Scientist: The target is a glutaredoxin from Pseudomonadota: MKSVEIYTSPLCGFCHAAKRLLKQKGVEFSEVNVLTNPGRKQEMIQRANGGYTVPQIFIGETHVGGCDELYALEQAGKLDPLLAA

The starting binder is an antibody Fv: VH: QVQLVQSGAEVKKPGASVKVSCKASGYTFTEYDMHWVRQAPGQGLEWMGYINADNGATKYHQNFKDRVTMTRDTSISTAYMELSRLRSDDTAVYYCARLEVAHTPSYIFLYWGQGTTVTVSS VL: DIVMSQSPSSLSASVGDRVTITCKSSQSLYNKFIGLYELAWYQQKPGKSPKLLIYWADIRLSGVPDRFSGSGSGTDFTLTISSLQPEDFATYYCQQTLPNGTFGQGTKLEIK

Here is the predicted structure of the unmutated complex.
Amino acid sequence: MKSVEIYTSPLCGFCHAAKRLLKQKGVEFSEVNVLTNPGRKQEMIQRANGGYTVPQIFIGETHVGGCDELYALEQAGKLDPLLAA
Amino acid sequence: QVQLVQSGAEVKKPGASVKVSCKASGYTFTEYDMHWVRQAPGQGLEWMGYINADNGATKYHQNFKDRVTMTRDTSISTAYMELSRLRSDDTAVYYCARLEVAHTPSYIFLYWGQGTTVTVSS
Amino acid sequence: DIVMSQSPSSLSASVGDRVTITCKSSQSLYNKFIGLYELAWYQQKPGKSPKLLIYWADIRLSGVPDRFSGSGSGTDFTLTISSLQPEDFATYYCQQTLPNGTFGQGTKLEIK
Repeated sequence: MKSVEIYTSPLCGFCHAAKRLLKQKGVEFSEVNVLTNPGRKQEMIQRANGGYTVPQIFIGETHVGGCDELYALEQAGKLDPLLAA
Repeated sequence: QVQLVQSGAEVKKPGASVKVSCKASGYTFTEYDMHWVRQAPGQGLEWMGYINADNGATKYHQNFKDRVTMTRDTSISTAYMELSRLRSDDTAVYYCARLEVAHTPSYIFLYWGQGTTVTVSS
Repeated sequence: DIVMSQSPSSLSASVGDRVTITCKSSQSLYNKFIGLYELAWYQQKPGKSPKLLIYWADIRLSGVPDRFSGSGSGTDFTLTISSLQPEDFATYYCQQTLPNGTFGQGTKLEIK
């Protein structure tokens, strides 16, 4: 099973939507709160090639992007294969 | 710590313009929109619009779009709200405010400036 | 714009009282994408800027005393102060947090 990491902030609505989808999939994920961990925000930006918004989602080594990209994978039936691979 | 420090009180005559500043510190200024909200004496809060601090794009509430101009100067981390053709019912406290999250549709205002009182009287 | 109506406009209460303030929106505030209601509550004391208390209808901001609670769904929402303290004397606003962010007209809470 691939590791899942999500960078979030407490008042982030799209972060809640992304986590809701991952929970519906029964996926364990690690959450990095960038409000309480400012140094981890710079880490996110570097891993996301300059993307500074939350959420940022990584499945294994794949940078999925944000909430819209995660839901697009689900709509296309491609999220389950990515999680399993 | 996120801080939003606004310019001082203004007294204006009808027909004039006012430009209120909001200096940001404690965060990367260009990563967040700056919103403006006003409150007339004894009245509730009224959202006016926002500016994207990075690219300068704006969205104004319909009630203000003909009279408001929002700008920013990224070199000094400062946002500005200018309201023209002032009327006595523009007398209010004007706040800059920021969301906790960059560029989100949920307008939850966590950080507020101290407010700038603008009095419009003849 | 979504119209937000608060009641009452003002009330007087004593320290230790349970206080309830209601807020009604002209349309549902449910955001199906996040599964939450886009409703916030603010406290404002005279001469001060608003202070966020509750967001997404029932989530208390960290550092806000647990005597403050939010509830509701659809178009009907409630802020409750379970045991009123002297420092709770303020005006309270609800806000729909969808774009344009419309506020209620406020409820002034006065101590008897």

How does it sit?

Colleague: Every structure and outcome here is predicted rather than measured. Numbering is sequential along each chain; H: and L: mark the binder's heavy and light chains, and target residues have no prefix. CDR-H3 lies across Leu11, Cys12 and Phe14, with L:Tyr55 and L:Trp56 also against Leu11. CDR-L1 follows the helix from Gly13 to Arg20, while CDR-H1 meets Lys41 and Tyr52.

Scientist: Taking the best design so far as the reference, how does arginine in place of L:Tyr55 compare?

Colleague: It probably underperforms the reference. This framework tyrosine rests against Leu11, a nonpolar partner likely ill suited to a charge. The variant cannot be placed reliably, so its contacts are unknown.

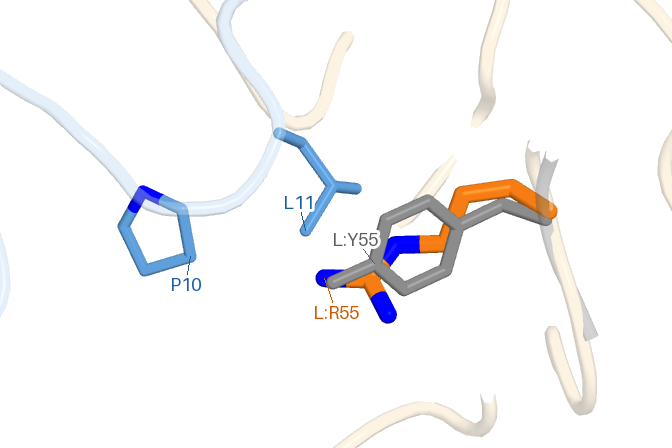
Arginine (orange) in place of L:Tyr55 (gray), overlaid on the earlier pose, with target Pro10 and Leu11 (blue). Dashes in these pictures mark polar contacts in a single prediction; the discussion ignores those that don't recur across predictions.

Scientist: Is aspartate in place of H:Tyr32 deleterious to binding?

Colleague: Yes, it is predicted to be. The tyrosine hydrogen-bonds to Lys41. Aspartate may be too short to reach, though there is no dependable structure to confirm that.

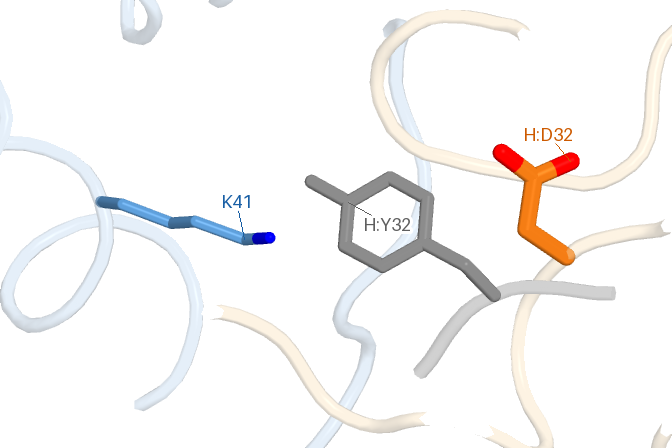
Aspartate in place of H:Tyr32, with target Lys41.

Scientist: Does aspartate in place of H:Pro105 improve complementarity?

Colleague: No, predicted binding is about unchanged, so proline stays. Its contact with Phe14 mostly fades with aspartate, while H:Ala102 settles against Tyr52, perhaps compensating.

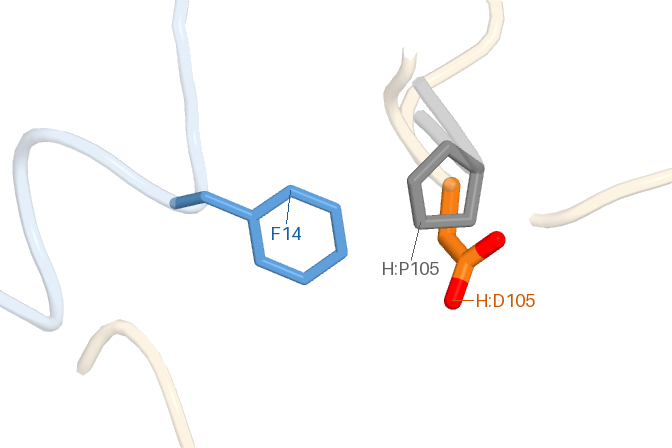
Aspartate in place of H:Pro105, with target Phe14.

Scientist: Which way does affinity move with aspartate in place of L:Leu61?

Colleague: Computed affinity stays roughly put, and the reference stands. This CDR-L2 leucine only grazes Leu11 and aspartate makes no lasting contact, so little seems at stake.

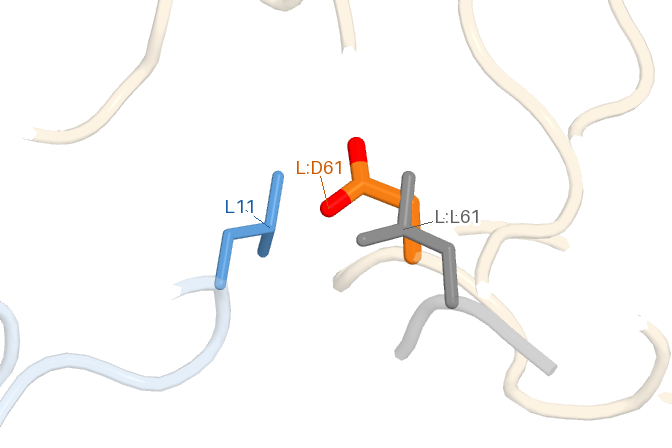
Aspartate in place of L:Leu61, with target Leu11.

Scientist: Would you expect tryptophan in place of H:Asp54 to destabilise the complex?

Colleague: Yes, it is likely destabilised. The CDR-H2 aspartate just brushes Tyr52. A bulky ring may not fit there, but the variant's placement is too uncertain to tell.

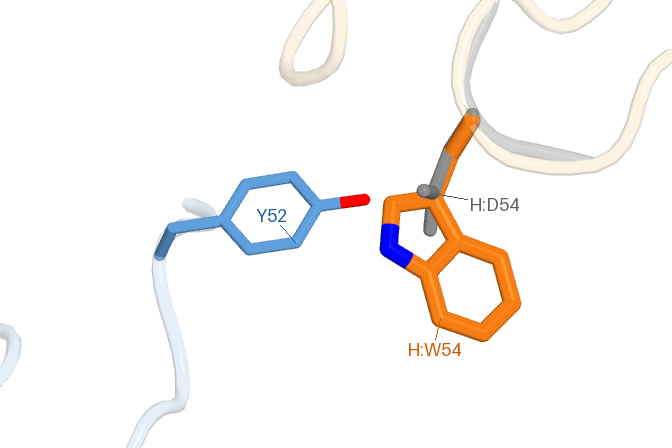
Tryptophan in place of H:Asp54, overlaid on the earlier pose, with target Tyr52.

Scientist: Is phenylalanine in place of L:Ile34 affinity-enhancing or affinity-reducing?

Colleague: It is expected to be strongly enhancing, and becomes the reference. Isoleucine lies against Gly13; phenylalanine covers Phe14 too, with backbone hydrogen bonds to His16 and Arg20. Elsewhere, L:Tyr55 gains contact with Pro10 and the L:Lys32 backbone releases Arg20. Glycine has no side chain, so it plausibly leaves room for a flat ring against the helix.

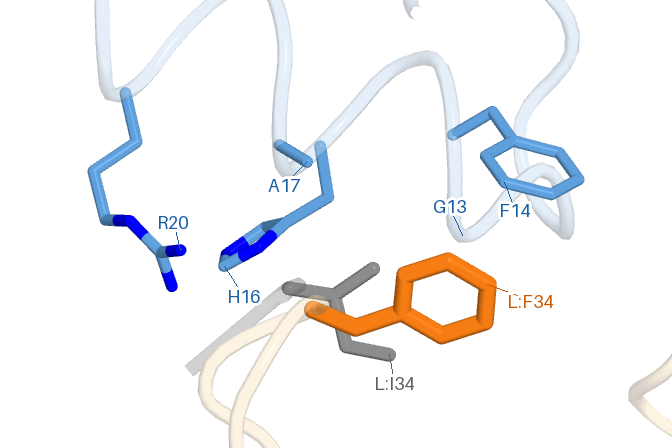
Phenylalanine in place of L:Ile34, with target Gly13, Phe14, His16 and Arg20.

Scientist: How does aspartate in place of L:Phe34 compare?

Colleague: It probably falls far below the reference. The backbone hydrogen bonds survive and aspartate meets Ala17, but it leaves Gly13 and Phe14, and L:Tyr55 loses Pro10. That suggests the ring's packing supplies the benefit.

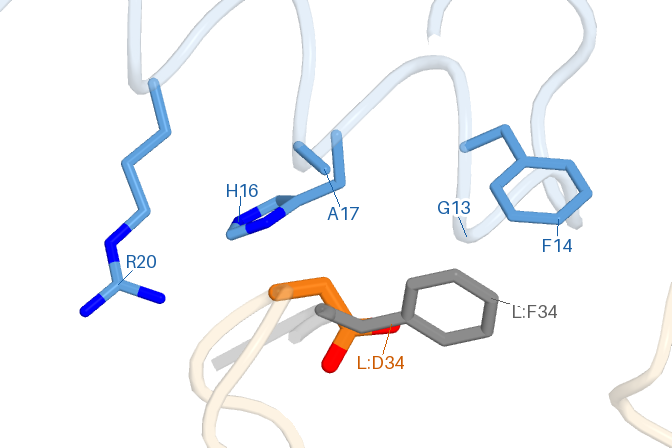
Aspartate in place of L:Phe34, with target Gly13, Phe14, His16, Ala17 and Arg20.

Scientist: Is leucine in place of H:Val101 deleterious?

Colleague: Yes, severely so in the prediction. Valine nestles against Leu11 and Cys12. A longer side chain may crowd that loop, although no trustworthy arrangement emerges for this variant.

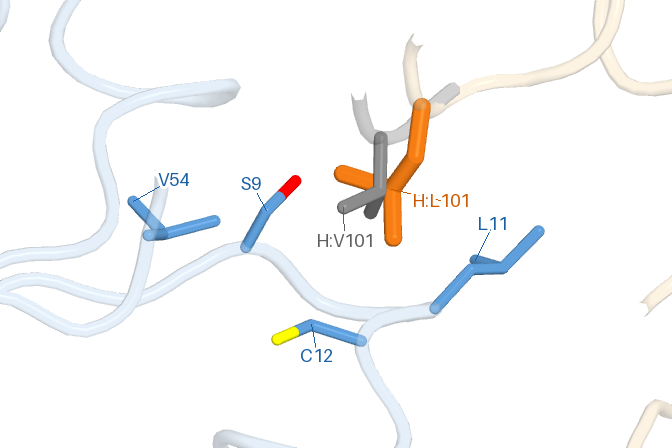
Leucine in place of H:Val101, with target Ser9, Leu11, Cys12 and Val54.

Scientist: Does tyrosine in place of H:Glu31 improve complementarity?

Colleague: Yes, modelled binding improves, and the replacement is kept. Glutamate forms a salt bridge with Lys41 and touches Tyr52; tyrosine retains only the latter contact. Pairing aromatic rings may be worth more than a salt bridge that competes with water.

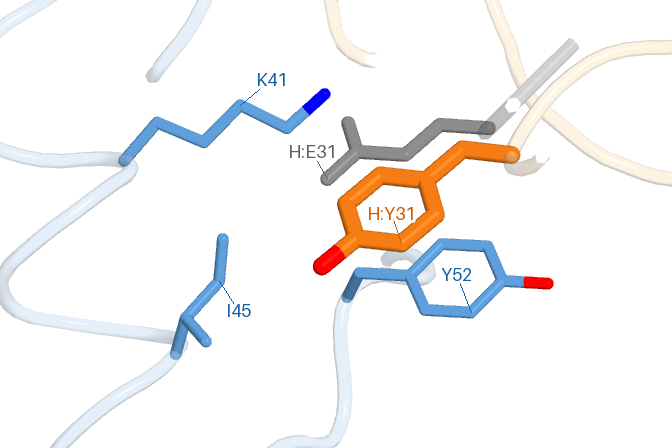
Tyrosine in place of H:Glu31, with target Lys41, Ile45 and Tyr52.

Scientist: Which way does affinity move with serine in place of H:Thr104?

Colleague: Upward, by prediction, making this the reference. Neither residue holds a consistent target contact. L:Tyr55 loses a hydrogen bond to the Pro10 backbone and L:Trp56 leaves Cys12, so the contacts do not explain the gain.

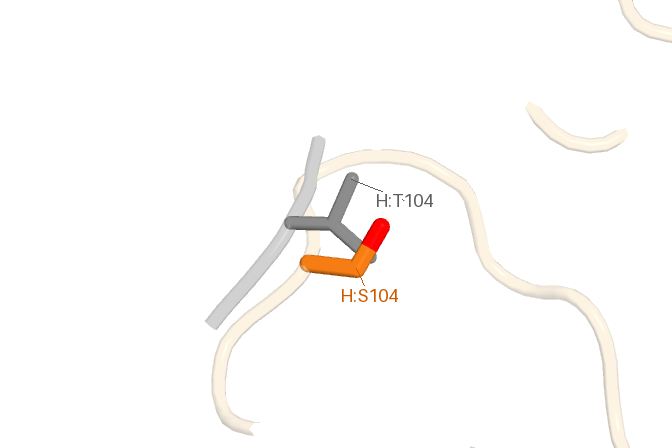
Serine in place of H:Thr104, with no target residue close enough to draw.

Scientist: Would serine in place of L:Lys32 destabilise the complex?

Colleague: No, stability likely stays about the same, and lysine is retained. It now only skims Arg20, so serine's lack of contact apparently costs little.

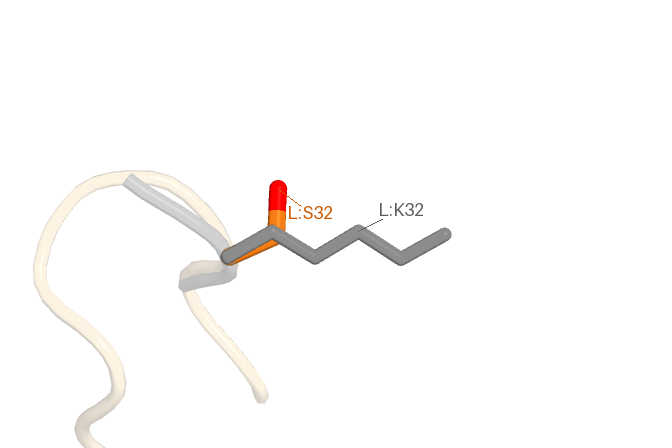
Serine in place of L:Lys32, with no target residue near enough to show.

Scientist: Is glutamate in place of H:Tyr32 enhancing or reducing?

Colleague: It is expected to reduce affinity. Tyrosine's hydrogen bond to Lys41 gives way to a glancing contact. As with aspartate, an opposite charge seems no substitute for a ring holding a hydroxyl in position.

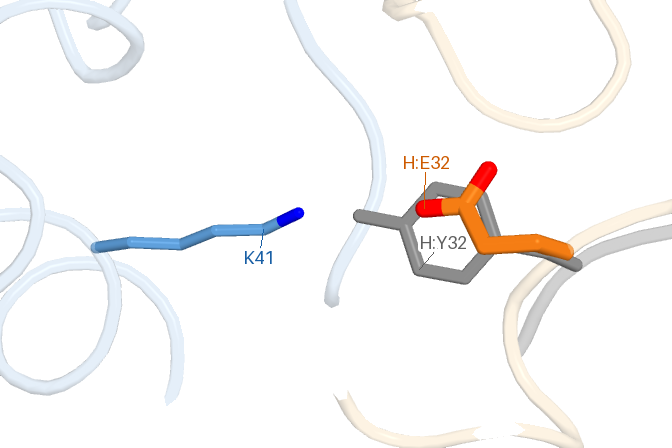
Glutamate in place of H:Tyr32, with target Lys41.

Scientist: How does tryptophan in place of L:Phe33 fare?

Colleague: It probably underperforms the reference. Phenylalanine sits among Phe14, Ala17, Cys67 and Tyr71. Tryptophan keeps only the backbone hydrogen bond to Arg20, though L:Trp56 regains Cys12. The pocket appears too small for the larger ring.

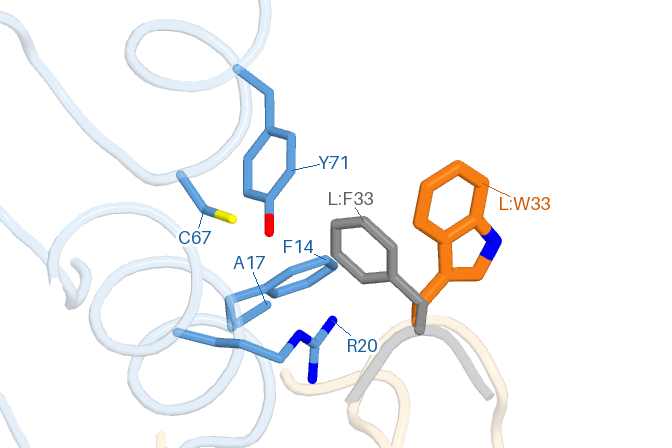
Tryptophan in place of L:Phe33, with target Phe14, Ala17, Arg20, Cys67 and Tyr71.

Scientist: On the current reference, is leucine in place of H:Val101 deleterious?

Colleague: Yes, predicted binding weakens. Here leucine touches Leu11 and Cys12 just as valine does, so the contacts give no explanation. Valine's compact shape may simply fit better.

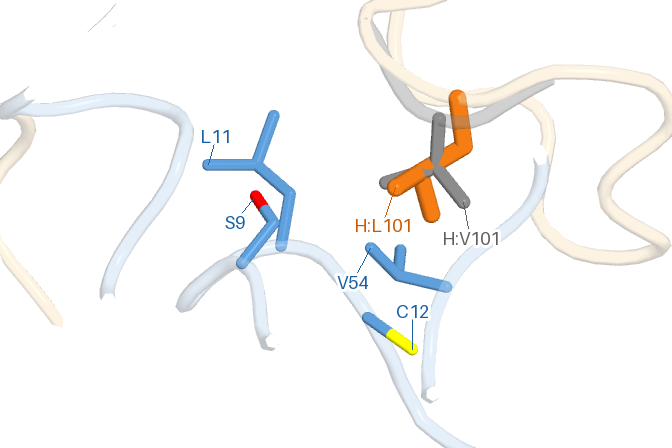
Leucine in place of H:Val101, with target Ser9, Leu11, Cys12 and Val54.

Scientist: Does aspartate in place of H:Val101 improve complementarity?

Colleague: No, computed binding worsens sharply. Close contact with Leu11 and Cys12 dwindles to faint touches on Ser9, Cys12 and Val54. L:Leu36 also loses His16, though L:Tyr55 regains its bond to the Pro10 backbone. Burying a charge here is probably costly.

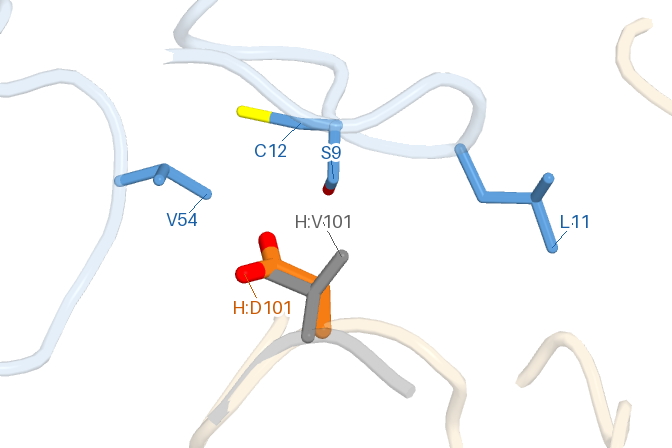
Aspartate in place of H:Val101, with target Ser9, Leu11, Cys12 and Val54.

Scientist: Which way does affinity move with glutamate in place of H:Tyr31?

Colleague: Downward, in the prediction. This reversal keeps contact with Tyr52 and restores the Lys41 salt bridge. H:Glu100, L:Tyr55 and L:Trp56 gain contacts along Pro10 to Cys12, while L:Leu36 loses His16. The additions apparently cannot make up for the ring.

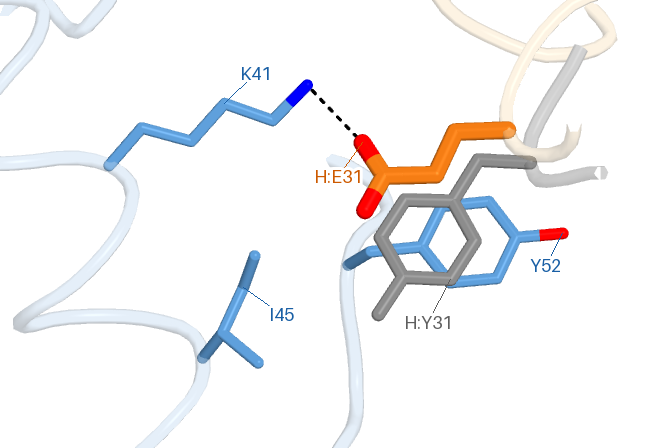
Glutamate in place of H:Tyr31, with target Lys41, Ile45 and Tyr52.

Scientist: Would leucine in place of L:Phe34 destabilise the complex?

Colleague: Yes, likely by a large margin. Leucine keeps Gly13 and the backbone bond to Arg20 but misses Phe14, even as L:Tyr55 bonds to the Pro10 backbone and L:Trp56 meets His16. Isoleucine and aspartate miss Phe14 too, suggesting that this contact matters and hydrophobicity alone is insufficient.

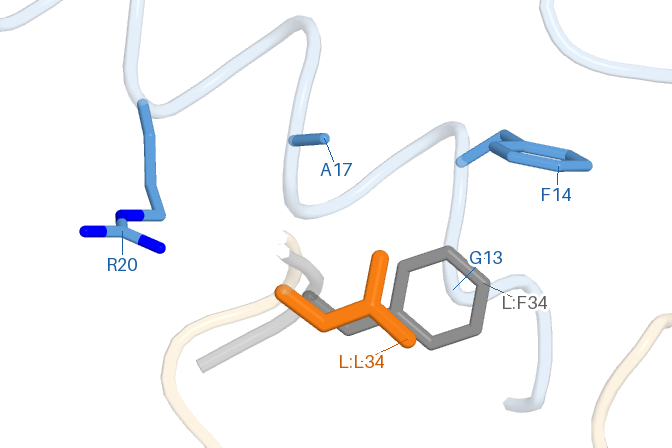
Leucine in place of L:Phe34, with target Gly13, Phe14, Ala17 and Arg20.

Scientist: Is methionine in place of H:Tyr31 enhancing or reducing?

Colleague: It is expected to reduce affinity greatly. Methionine still lies against Tyr52; L:Leu36 loses His16, while H:Glu100 bonds to the Leu11 backbone and L:Trp56 regains Cys12. Perhaps the flexible chain suffers from offering neither tyrosine's ring nor glutamate's salt bridge.

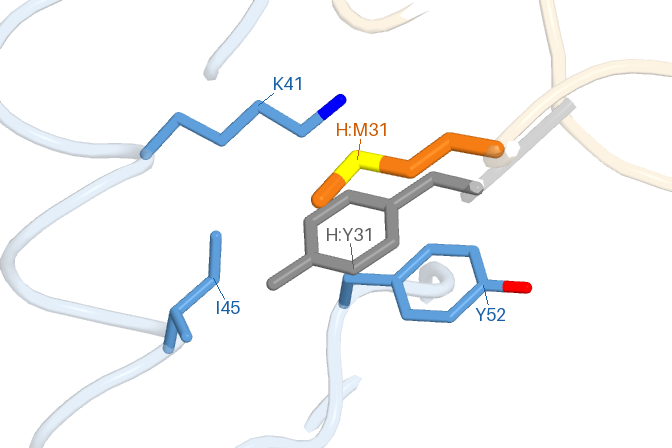
Methionine in place of H:Tyr31, with target Lys41, Ile45 and Tyr52.

Scientist: Which design is best overall?

Colleague: The one carrying L:Phe34, H:Tyr31 and H:Ser104, which has a confidently modelled interface and is predicted to bind far better than the start: VH: QVQLVQSGAEVKKPGASVKVSCKASGYTFTYYDMHWVRQAPGQGLEWMGYINADNGATKYHQNFKDRVTMTRDTSISTAYMELSRLRSDDTAVYYCARLEVAHSPSYIFLYWGQGTTVTVSS VL: DIVMSQSPSSLSASVGDRVTITCKSSQSLYNKFFGLYELAWYQQKPGKSPKLLIYWADIRLSGVPDRFSGSGSGTDFTLTISSLQPEDFATYYCQQTLPNGTFGQGTKLEIK

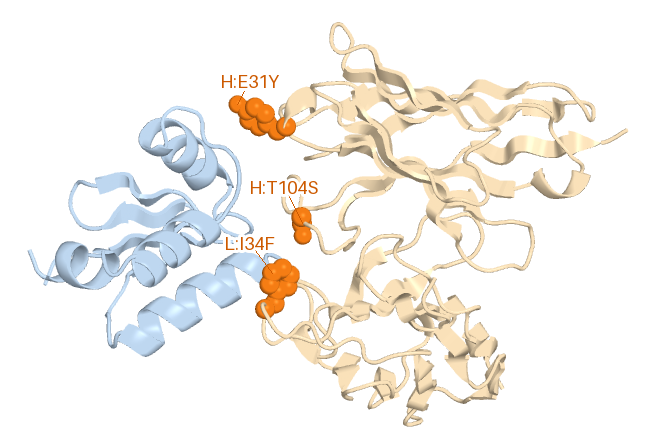
The final complex, with the target pale blue, the binder pale orange and side chains differing from the start as orange spheres.

Scientist: What does this target want from a binder?

Colleague: The predictions favor well-fitted aromatic rings: L:Phe34 over Gly13 and Phe14, L:Phe33 in the pocket by Cys67 and Tyr71, H:Tyr31 against Tyr52, and H:Tyr32 hydrogen-bonding to Lys41. Around Leu11 and Cys12 they favor compact, nonpolar H:Val101, with H:Glu100, H:Ile108, L:Tyr55 and L:Trp56 also surrounding Leu11. They prefer H:Ser104 to threonine, for reasons that remain unclear.

They disfavor extra bulk at L:Phe33, H:Val101 and H:Asp54, aliphatic substitutes for L:Phe34 or H:Tyr31, and arginine at L:Tyr55. Acidic side chains are tolerated at H:Pro105 and L:Leu61, but are predicted to weaken binding at H:Val101, L:Phe34, H:Tyr31 and H:Tyr32, even where Lys41 offers an opposite charge.